The starting design was an antibody Fv directed at an AlpA family phage regulatory protein from Xanthomonadaceae. Its heavy and light chains are called HC and LC, and numbering is sequential along each chain shown, not by an antibody scheme. All structures and binding effects described here were predicted by computation, not measured.

Target sequence: MSAAEKLPWQELAMTAEECGQLWGISGEHFLRTYACKPGFPARLTRKPATWKAGEVVAWRDAHRAGHRNEKGAP

Starting design: VH: QVQLVESGGGVVQPGRSLRLSCAASGFTFSSHNMHWVRQTTGKGLEWVAIINSNGDIEYYADSVKGRLTISRDNSKNTLYLQMNSLRVEDTALYYCARSSRKSYESFLTPEIWGQGTMVTVSS VL: DIQMTQSPSTLSASVGDRVTITCRASQSVDSFLAWYQQKPGKAPNLLIYKASTLQSGVPSRFSGSGSGTEFTLTISSLQPDDFATYYCQQLYSYLTFGQGTRVEIK

Folding the sequences together gives this model.
């Protein structure tokens, strides 16, 4: 098992609004839809709420449209 | 209007120190990651360092690690570059720049630049 | 370390010409690519970010394309204001600029 090299952009904080942009939605919509899902990356800070960019992008990439979370699902 | 003004450049001998400042106005300084970028006629543009918005994460180009230190004072809307153990190859025009926040692919993109302050290291 | 190579290094063109500048990365930078314009005595000005997205206020004759390792900046109809030096920059793994392309009047 090799440790992944952490790139500078991956360590930067994203606000809820910026996270929402990954799905074309508002920060409020992101909070209600994605931030609460089981397995979603933990917050980096609470006030303001932020997340590590690398973690959110990796989570999005693992849950992309066209990738199925379960085989044979509709 | 957004403005970045660098100062503190000058002529120094190799091995000496210099501290650059960048005064920011016209935007919420504490919300943006900030850069130093330098330019020479021979090498063009070279990124030097970035500091995140609250100042707890810093990254440096390999050529300056251990000698140059980026810092910020959000209460004074000021970015700093402490330059120690200066070498002739550090001679450049030093720009302060504000990072983009348009998308995660651009978080490290210097979008707004100052006019630069000249540092000359010669014996 | 990701190296960025621009071509050509210098380009002579006339007003109205279509100009294409290329930028090649030594390894994939995904869409983490920006383009800048710089005029003598001035700071660089951001033109394009995310490989193909126009910065606010930049004329629509500028466009960017590409992903991964090959990128182009195109000026569809060169104007007098466009004679300048252009730089690409990757920001996937730290930050590295290309060496620049100077666009001169023919």
């Amino acid at each position: 098992m090799s440790a992944a090299e952490k790139l500078p952009w991956q360590e930067l904080a994203m606000t809820a609004e910026e996270c929402g942009q990954l799905w074309g939605i508002s920060g409020e919509h992101f909070l209600r839809t994605y931030a609460c899902k089981p397995g979603f990356p933990a917050r980096l800070t609470r006030k303001p709420a932020t997340w590590k960019a690398g973690e959110v992008v990796a989570w999005r990439d693992a849950h992309r449209a066209g990738h199925r979370n379960e085989k044979g699902a509709p | 209007q957004v403005q970045l003004v660098e100062s503190g450049g000058g002529v120094v001998q190799p091995g000496r120190s210099l501290r650059l400042s960048c005064a920011a106005s016209g935007f919420t300084f504490s919300s943006h990651n900030m850069h130093w970028v330098r330019q020479t006629t021979g090498k063009g543009l070279e990124w030097v360092a970035i500091i995140n918005s609250n100042g707890d994460i810093e990254y440096y180009a390999d050529s300056v690690k251990g000698r140059l230190t980026i810092s910020r004072d959000n209460s004074k809307n000021t970015l700093y570059l402490q330059m120690n153990s200066l070498r002739v190859e550090d001679t450049a025009l030093y720009y302060c720049a504000r990072s983009s926040r348009k998308s995660y692919e651009s978080f490290l993109t210097p979008e707004i630049w100052g006019q630069g302050t000249m540092v000359t290291v010669s014996s | 370390d990701i190296q960025m190579t621009q071509s050509p290094s210098t380009l002579s063109a006339s007003v109205g010409d279509r100009v294409t500048i290329t930028c090649r990365a030594s390894q994939s930078v995904d869409s983490f690519l920006a383009w800048y314009q710089q005029k003598p005595g001035k700071a660089p000005n951001l033109l394009i970010y995310k490989a193909s997205t126009l910065q606010s206020g930049v004329p629509s004759r500028f466009s960017g394309s590409g992903s991964g390792t090959e990128f182009t900046l195109t000026i569809s109809s060169l104007q007098p204001d466009d004679f300048a030096t252009y730089y690409c920059q990757q920001l996937y793994s730290y930050l590295t600029f290309g060496q620049g392309t100077r666009v001169e009047i023919k």

The Fv sat on the target's N-terminal region, mainly through CDR-H3. HC Tyr104, Phe107 and Leu108 covered a hydrophobic surface that included target Pro8, Trp9, Leu12, Met14, Leu22 and Val57, while HC Arg101 paired with target Glu18. HC Tyr59 and LC Phe32, Tyr92 and Tyr94 gathered around the target stretch from Leu7 to Glu11. Each variant was built on and compared with the reference, the best design up to that point.

## Variant 1: HC 59

HC Tyr59→Ile replaced a CDR-H2 ring that lay against target Pro8 and Glu11. The modelled interaction got weaker, and the mutation was dropped. Isoleucine kept Pro8 but missed Glu11, and LC Tyr92 lost its packing on target Trp9. The shorter, branched side chain probably covered this edge less well.

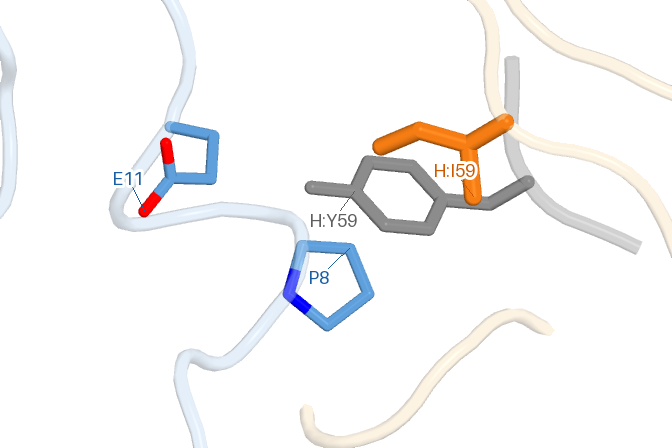
HC Tyr59→Ile beside target Pro8 and Glu11, with the old side chain gray, the new one orange and target residues blue. Each close-up shows one of several predicted models, with close polar atoms joined by dashes; the text counts only contacts that most of the models share.

## Variant 2: HC 101 and 107, LC 32

This variant combined HC Arg101→Tyr, HC Phe107→Leu and LC Phe32→Tyr. The arginine had bonded to target Glu18 and the Ala13 backbone, HC Phe107 had touched target Leu12, Met14 and Glu18, and LC Phe32 had rested on target Trp9.

The set was predicted to be severely damaging and was discarded. No reliable pose emerged. Losing the salt bridge was a plausible cause, but the mutations' effects could not be separated.

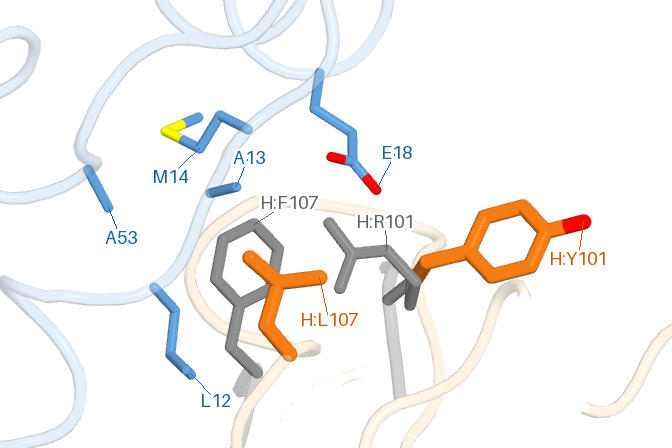
HC Phe107→Leu and Arg101→Tyr, overlaid on the earlier pose, with target Leu12, Ala13, Met14 and Glu18.

## Variant 3: HC 53, LC 91 and 94

HC Ser53→Lys in CDR-H2 came with LC Leu91→Gly and Tyr94→Leu in CDR-L3. The serine had no consistent target contact, the leucine grazed target Trp9, and the tyrosine packed against target Pro8.

Together they were predicted to be advantageous, and this variant became the reference. HC Lys53 formed a salt bridge with target Glu18 and a hydrogen bond to the Ala13 backbone, while HC Arg101 added bonds to target Thr15 and Glu17. LC Leu94 still met Pro8 and Gly91 stayed marginal, though LC Tyr92 lost its packing on Trp9. Extra positive charge beside the glutamates was the likeliest explanation, but the lysine was not tested alone.

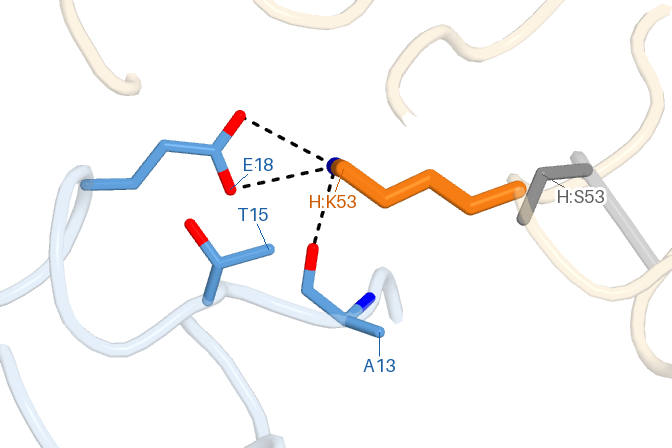
HC Ser53→Lys with target Ala13, Thr15 and Glu18.

## Variant 4: HC 52, 101 and 104

The mutations were HC Asn52→Ser, Arg101→Ser and Tyr104→Asp. Asn52 had only brushed target Leu12 and Ala13, whereas Arg101 engaged target Thr15, Glu17, Glu18 and Gln21. Tyr104 packed on target Trp9, Leu22 and Val57 and hydrogen-bonded to Arg60.

The modelled interaction became far weaker, so the reference stood. The complex could not be placed with confidence. Serine lacks arginine's charge and reach, and aspartate is costly to bury against hydrophobic residues, so either may have contributed.

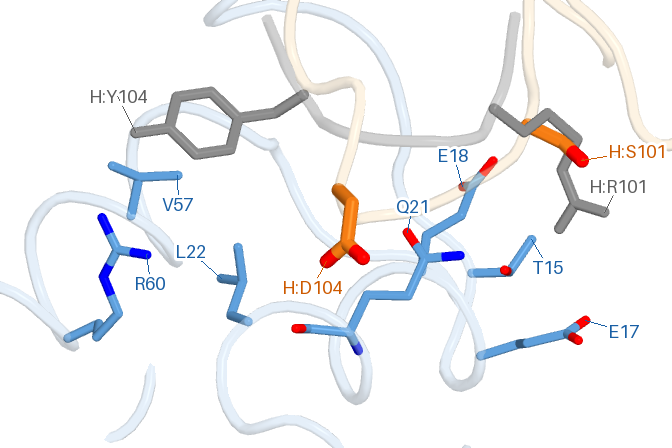
HC Tyr104→Asp and Arg101→Ser, overlaid on the earlier pose, with target Glu17, Glu18, Leu22, Val57 and Arg60.

## Variant 5: HC 103

HC Ser103→Gly removed a CDR-H3 side chain that made only glancing contact with target Gln21. It was predicted to be tolerated, with no clear gain, and was not kept. The glycine backbone hydrogen-bonded to Gln21, but neither this bond nor the lost hydroxyl seemed to matter much.

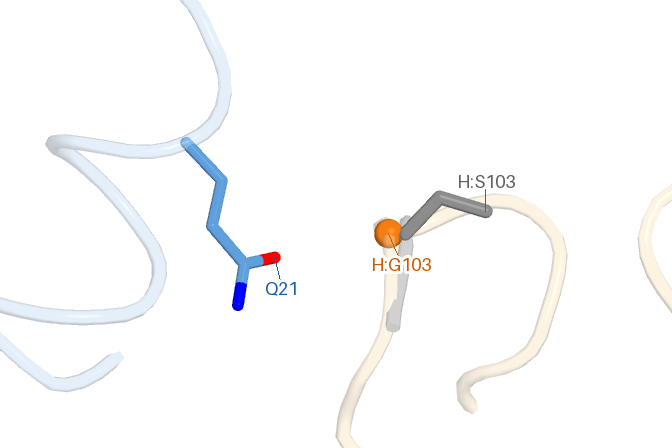
HC Ser103→Gly beside target Gln21.

## Variant 6: HC 31, LC 32 and 91

HC Ser31→Val, at a CDR-H1 position just within reach of target Glu18, joined LC Phe32→Ser and Gly91→Asp. LC Phe32 had packed on target Trp9, which Gly91 only skimmed.

Predicted binding fell steeply, and the variant was rejected. The pose shifted, neither new LC residue held a target contact, and the valine merely grazed target Thr15 and Glu18. Replacing an aromatic partner of Trp9 while adding a charge nearby probably left that ring poorly supported.

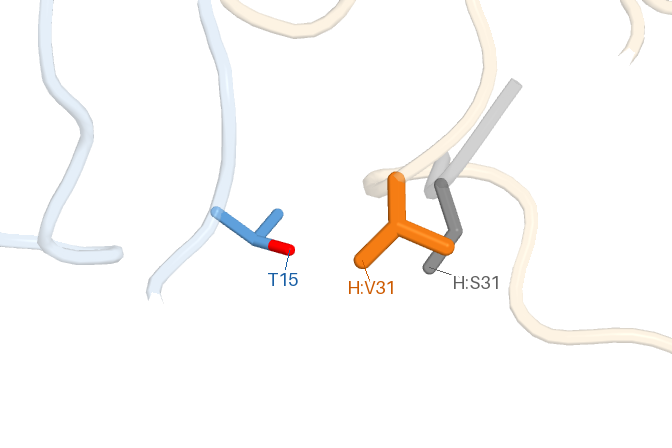
HC Ser31→Val near target Thr15.

## Variant 7: HC 52

HC Asn52→Met lengthened a CDR-H2 residue at the fringe of target Leu12 and Ala13. This was predicted to be damaging and was not carried forward. Methionine packed on Leu12, and HC Tyr104 and LC Tyr92 gained packing on target Arg60 and Trp9, respectively. However, HC Arg101 lost its bonds to target Thr15 and Glu17. The added bulk may have nudged the Fv away from those polar partners.

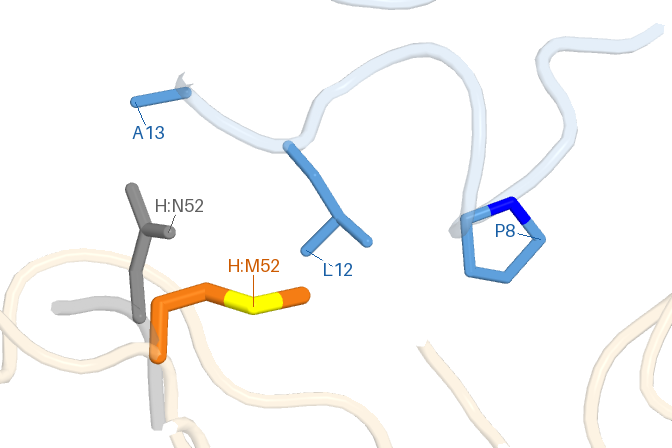
HC Asn52→Met with target Pro8, Leu12 and Ala13.

## Variant 8: HC 107

HC Phe107→Leu was now made alone, replacing a ring that contacted target Leu12, Met14, Glu18 and Ala53. The modelled interaction got stronger, giving a new reference.

Leucine retained Leu12 and Met14 and gave up the others. In this design HC Asn52 also packed on Leu12 and hydrogen-bonded to the target Ala13 backbone. A smaller hydrophobic side chain may have let the surfaces settle together better. The result also pointed suspicion toward the other mutations in variant 2.

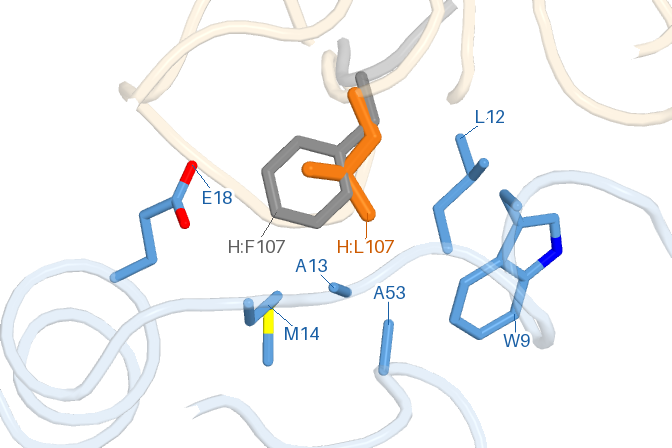
HC Phe107→Leu among target Trp9, Leu12, Met14, Glu18 and Ala53.

## Variant 9: HC 101 and 102, LC 32

HC Arg101→Val and Lys102→Tyr were combined with LC Phe32→Tyr. The arginine had bound the target's Thr15, Glu17, Glu18 and Gln21, the lysine lay loosely by Gln21, and the phenylalanine met target Trp9.

The prediction was for heavy damage, and none was retained. No dependable pose was found. Removing positive charge near the glutamates offered one explanation, although LC Tyr32, shared with variant 2, could also have been responsible.

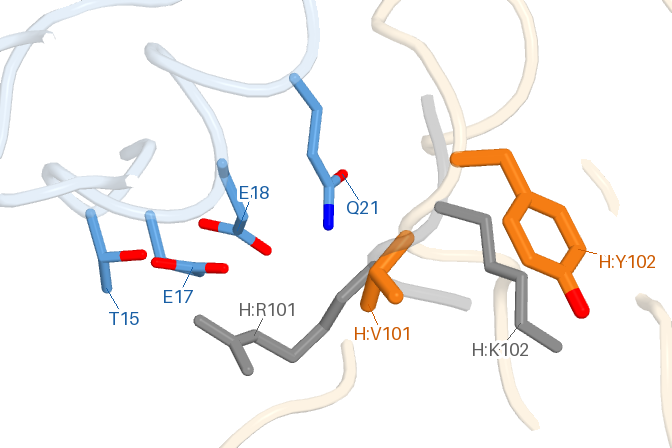
HC Arg101→Val and Lys102→Tyr with target Thr15, Glu17, Glu18 and Gln21.

## Variant 10: HC 103

HC Ser103→Gly was repeated in the reference carrying HC Leu107, where the serine still only brushed target Gln21. Predicted binding was essentially unchanged, as was the reference. The backbone hydrogen bond to Gln21 reappeared, and the serine side chain again seemed dispensable.

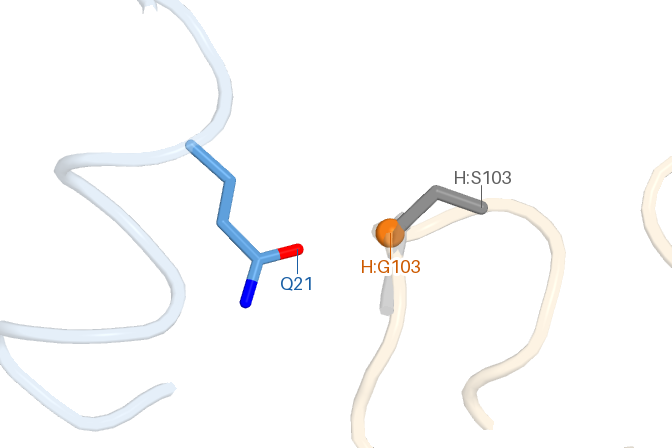
HC Ser103→Gly next to target Gln21.

## Variant 11: HC 54, 102 and 108

This variant carried HC Asn54→Tyr, Lys102→Tyr and Leu108→Ile. Asn54 had skirted target Thr45, Pro48 and Thr50, Lys102 had grazed target Gln21, and Leu108 had packed on target Pro8, Trp9 and Leu12.

A weaker modelled interaction ruled it out. Tyr54 gained packing on target Ala13, Pro48 and Thr50, and Tyr102 stayed peripheral. Ile108 lost Leu12, although HC Asn33 picked it up. HC Asn52 let go of Leu12 and Ala13, and HC Lys53 of target Thr15. The new contacts apparently did not repay the disturbance at the centre.

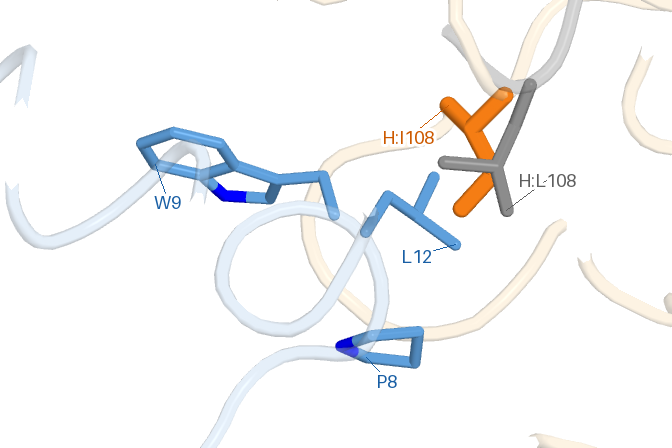
HC Leu108→Ile with target Pro8, Trp9 and Leu12.

## Variant 12: LC 93

LC Ser93→Gly trimmed a CDR-L3 residue lightly touching target Leu7 and Pro8. The mutation was predicted to be neutral and was left out. Glycine remained on the margin of Pro8, suggesting that the serine had contributed little.

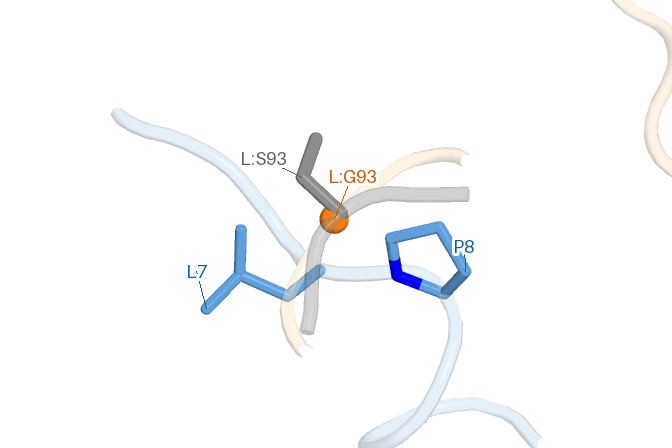
LC Ser93→Gly near target Leu7 and Pro8.

## Variant 13: HC 52, 54 and 107

HC Asn52→Tyr, Asn54→Met and Leu107→Gln were made together. Asn52 had engaged target Leu12 and the Ala13 backbone, Asn54 had been near target Thr45, Pro48 and Thr50, and Leu107 had packed on target Leu12 and Met14.

The combination was predicted to be damaging and was set aside. Tyr52 reached the target's Pro8 backbone, Glu11 and Leu12, while Met54 hardly touched Ala13. Gln107 kept Leu12 and hydrogen-bonded to Glu18 but lost Met14. As in variant 7, a larger residue at HC 52 coincided with HC Arg101 losing target Thr15 and Glu17. That bulk, or polarity at HC 107, could explain the decline.

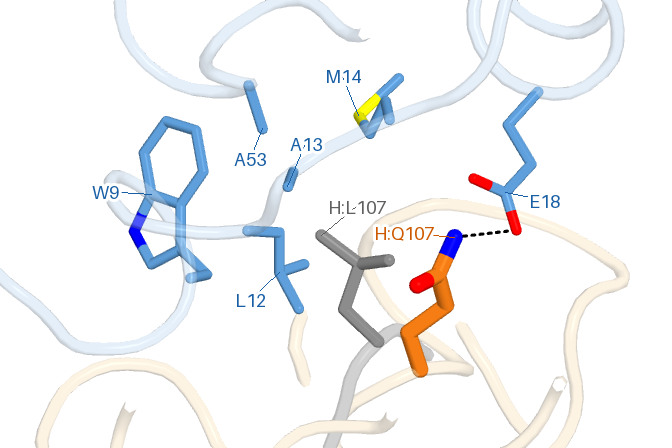
HC Leu107→Gln with target Leu12, Met14, Glu18 and Ala53.

## Variant 14: HC 33 and 104, LC 32

HC Asn33→Ile, at the edge of target Leu12, accompanied HC Tyr104→Lys and LC Phe32→Ile. Both old rings had packed on target Trp9, and the tyrosine had also contacted target Leu22, Val57 and Arg60.

Modelled binding weakened drastically, and the reference was retained. There was no trustworthy pose to inspect. Trp9 had probably lost too much aromatic support, and lysine would suit neither the hydrophobic surface nor the like charge of Arg60.

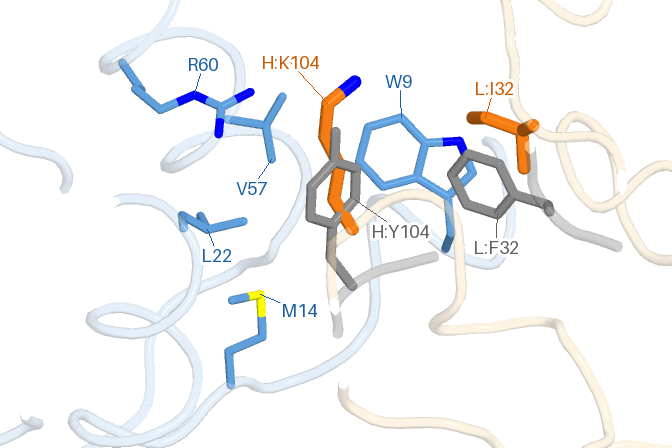
HC Tyr104→Lys and LC Phe32→Ile with target Trp9, Leu22, Val57 and Arg60.

## Variant 15: HC 52 and 103, LC 93

HC Asn52→Ser was combined with HC Ser103→Gly and LC Ser93→Gly. The asparagine had packed on target Leu12 and bonded to the Ala13 backbone. HC Ser103 had grazed target Gln21, and LC Ser93 target Leu7 and Pro8.

This set was predicted to be advantageous and was adopted as the reference. HC Ser52 only brushed Leu12, but HC Ile57 now packed against it. HC Gly103 made its backbone bond to Gln21, and LC Gly93 stayed peripheral. Since each glycine had been neutral alone, the smaller residue at HC 52 may have helped by making room, though a joint effect was also possible.

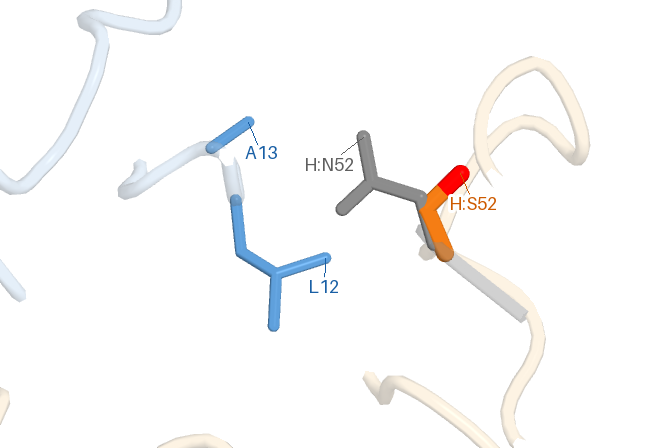
HC Asn52→Ser beside target Leu12 and Ala13.

## Variant 16: HC 104 and 108, LC 94

HC Tyr104→Ile, HC Leu108→Trp and LC Leu94→Val reshaped the hydrophobic contacts. The tyrosine had met target Trp9, Leu22, Val57 and Arg60, HC Leu108 had covered target Pro8, Trp9 and Leu12, and LC Leu94 had rested on Pro8.

The modelled interaction was much weaker, and the mutations were abandoned. HC Ile104 added target Met14 and Ala53 but lost the Arg60 hydrogen bond. HC Trp108 kept leucine's partners and bonded to the Pro8 backbone. LC Val94 scarcely reached Pro8, and LC Tyr92 came off Trp9. The contacts did not readily explain so large a drop, though tryptophan may have crowded the site.

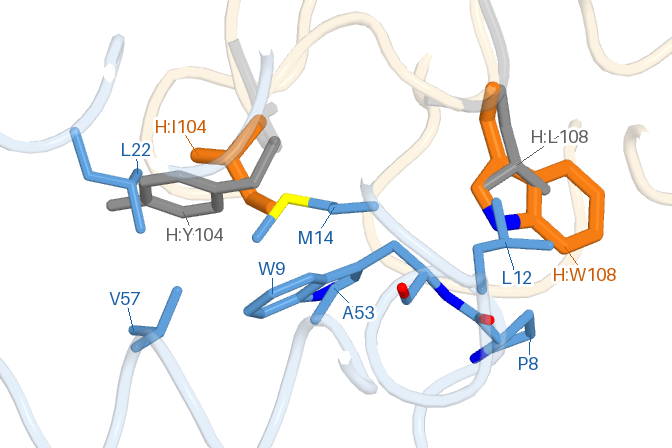
HC Tyr104→Ile and Leu108→Trp with target Pro8, Trp9, Leu12, Met14, Leu22 and Val57.

## Variant 17: HC 52, 57 and 101

The mutations were HC Ser52→Gly, Ile57→Tyr and Arg101→Glu. The serine had brushed target Leu12, the isoleucine had packed on it, and the arginine had bonded to target Thr15, Glu17, Glu18 and Gln21.

They were predicted to be damaging, leaving the reference in place. Gly52 remained marginal, and Tyr57 packed on target Glu11 instead of Leu12. Glu101 lay against Glu18 with none of arginine's polar bonds. Repulsion from the target glutamates was a likely contributor.

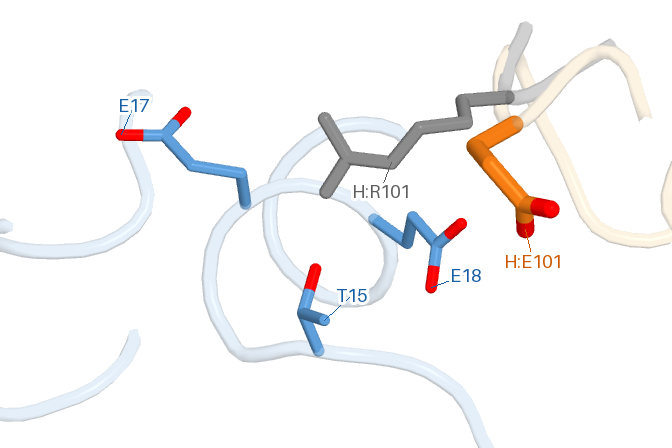
HC Arg101→Glu with target Thr15, Glu17 and Glu18.

## What the target wants from a binder

Variant 15 was the best design overall, with a confidently modelled interface and far stronger predicted binding than the start. It carried HC Asn52→Ser, Ser53→Lys, Ser103→Gly and Phe107→Leu, and LC Leu91→Gly, Ser93→Gly and Tyr94→Leu.

Final design: VH: QVQLVESGGGVVQPGRSLRLSCAASGFTFSSHNMHWVRQTTGKGLEWVAIISKNGDIEYYADSVKGRLTISRDNSKNTLYLQMNSLRVEDTALYYCARSSRKGYESLLTPEIWGQGTMVTVSS VL: DIQMTQSPSTLSASVGDRVTITCRASQSVDSFLAWYQQKPGKAPNLLIYKASTLQSGVPSRFSGSGSGTEFTLTISSLQPDDFATYYCQQGYGLLTFGQGTRVEIK

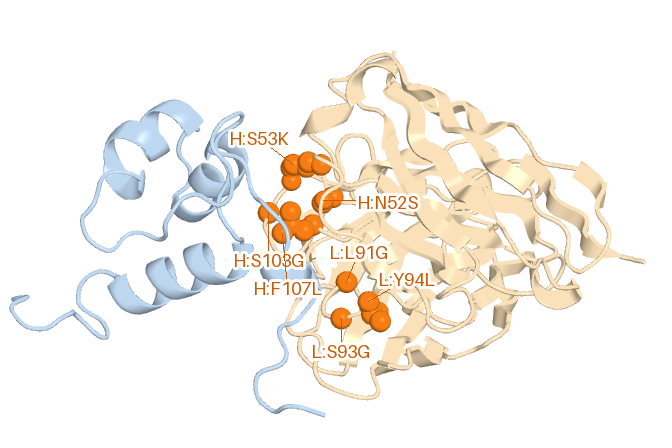
The final complex, with the target pale blue, the binder pale orange and side chains differing from the start as orange spheres.

The predictions favored long, positive side chains at HC 53 and 101, facing the target's Glu17 and Glu18 and bonding to Thr15 and the Ala13 backbone. They favored aromatic rings around target Trp9, supplied by LC Phe32, LC Tyr92 and HC Tyr104, whose hydroxyl could also serve target Arg60. Every variant that replaced HC Arg101, HC Tyr104 or LC Phe32 fared worse, although each contained other mutations too.

Over target Pro8, Leu12 and Met14, the preferred design used medium-sized hydrophobic residues: HC Ile57, Leu107 and Leu108, and LC Leu94. Single mutations supported leucine over phenylalanine at HC 107 and tyrosine over isoleucine at HC 59. Small residues suited HC 52, while HC 103 and LC 93 accepted serine or glycine.

The predictions argued against bulk at HC 52, negative charge facing the glutamates, and charged or small polar residues around Trp9. Added contacts were a poor guide when they came at the expense of the charge pairing or the central hydrophobic fit.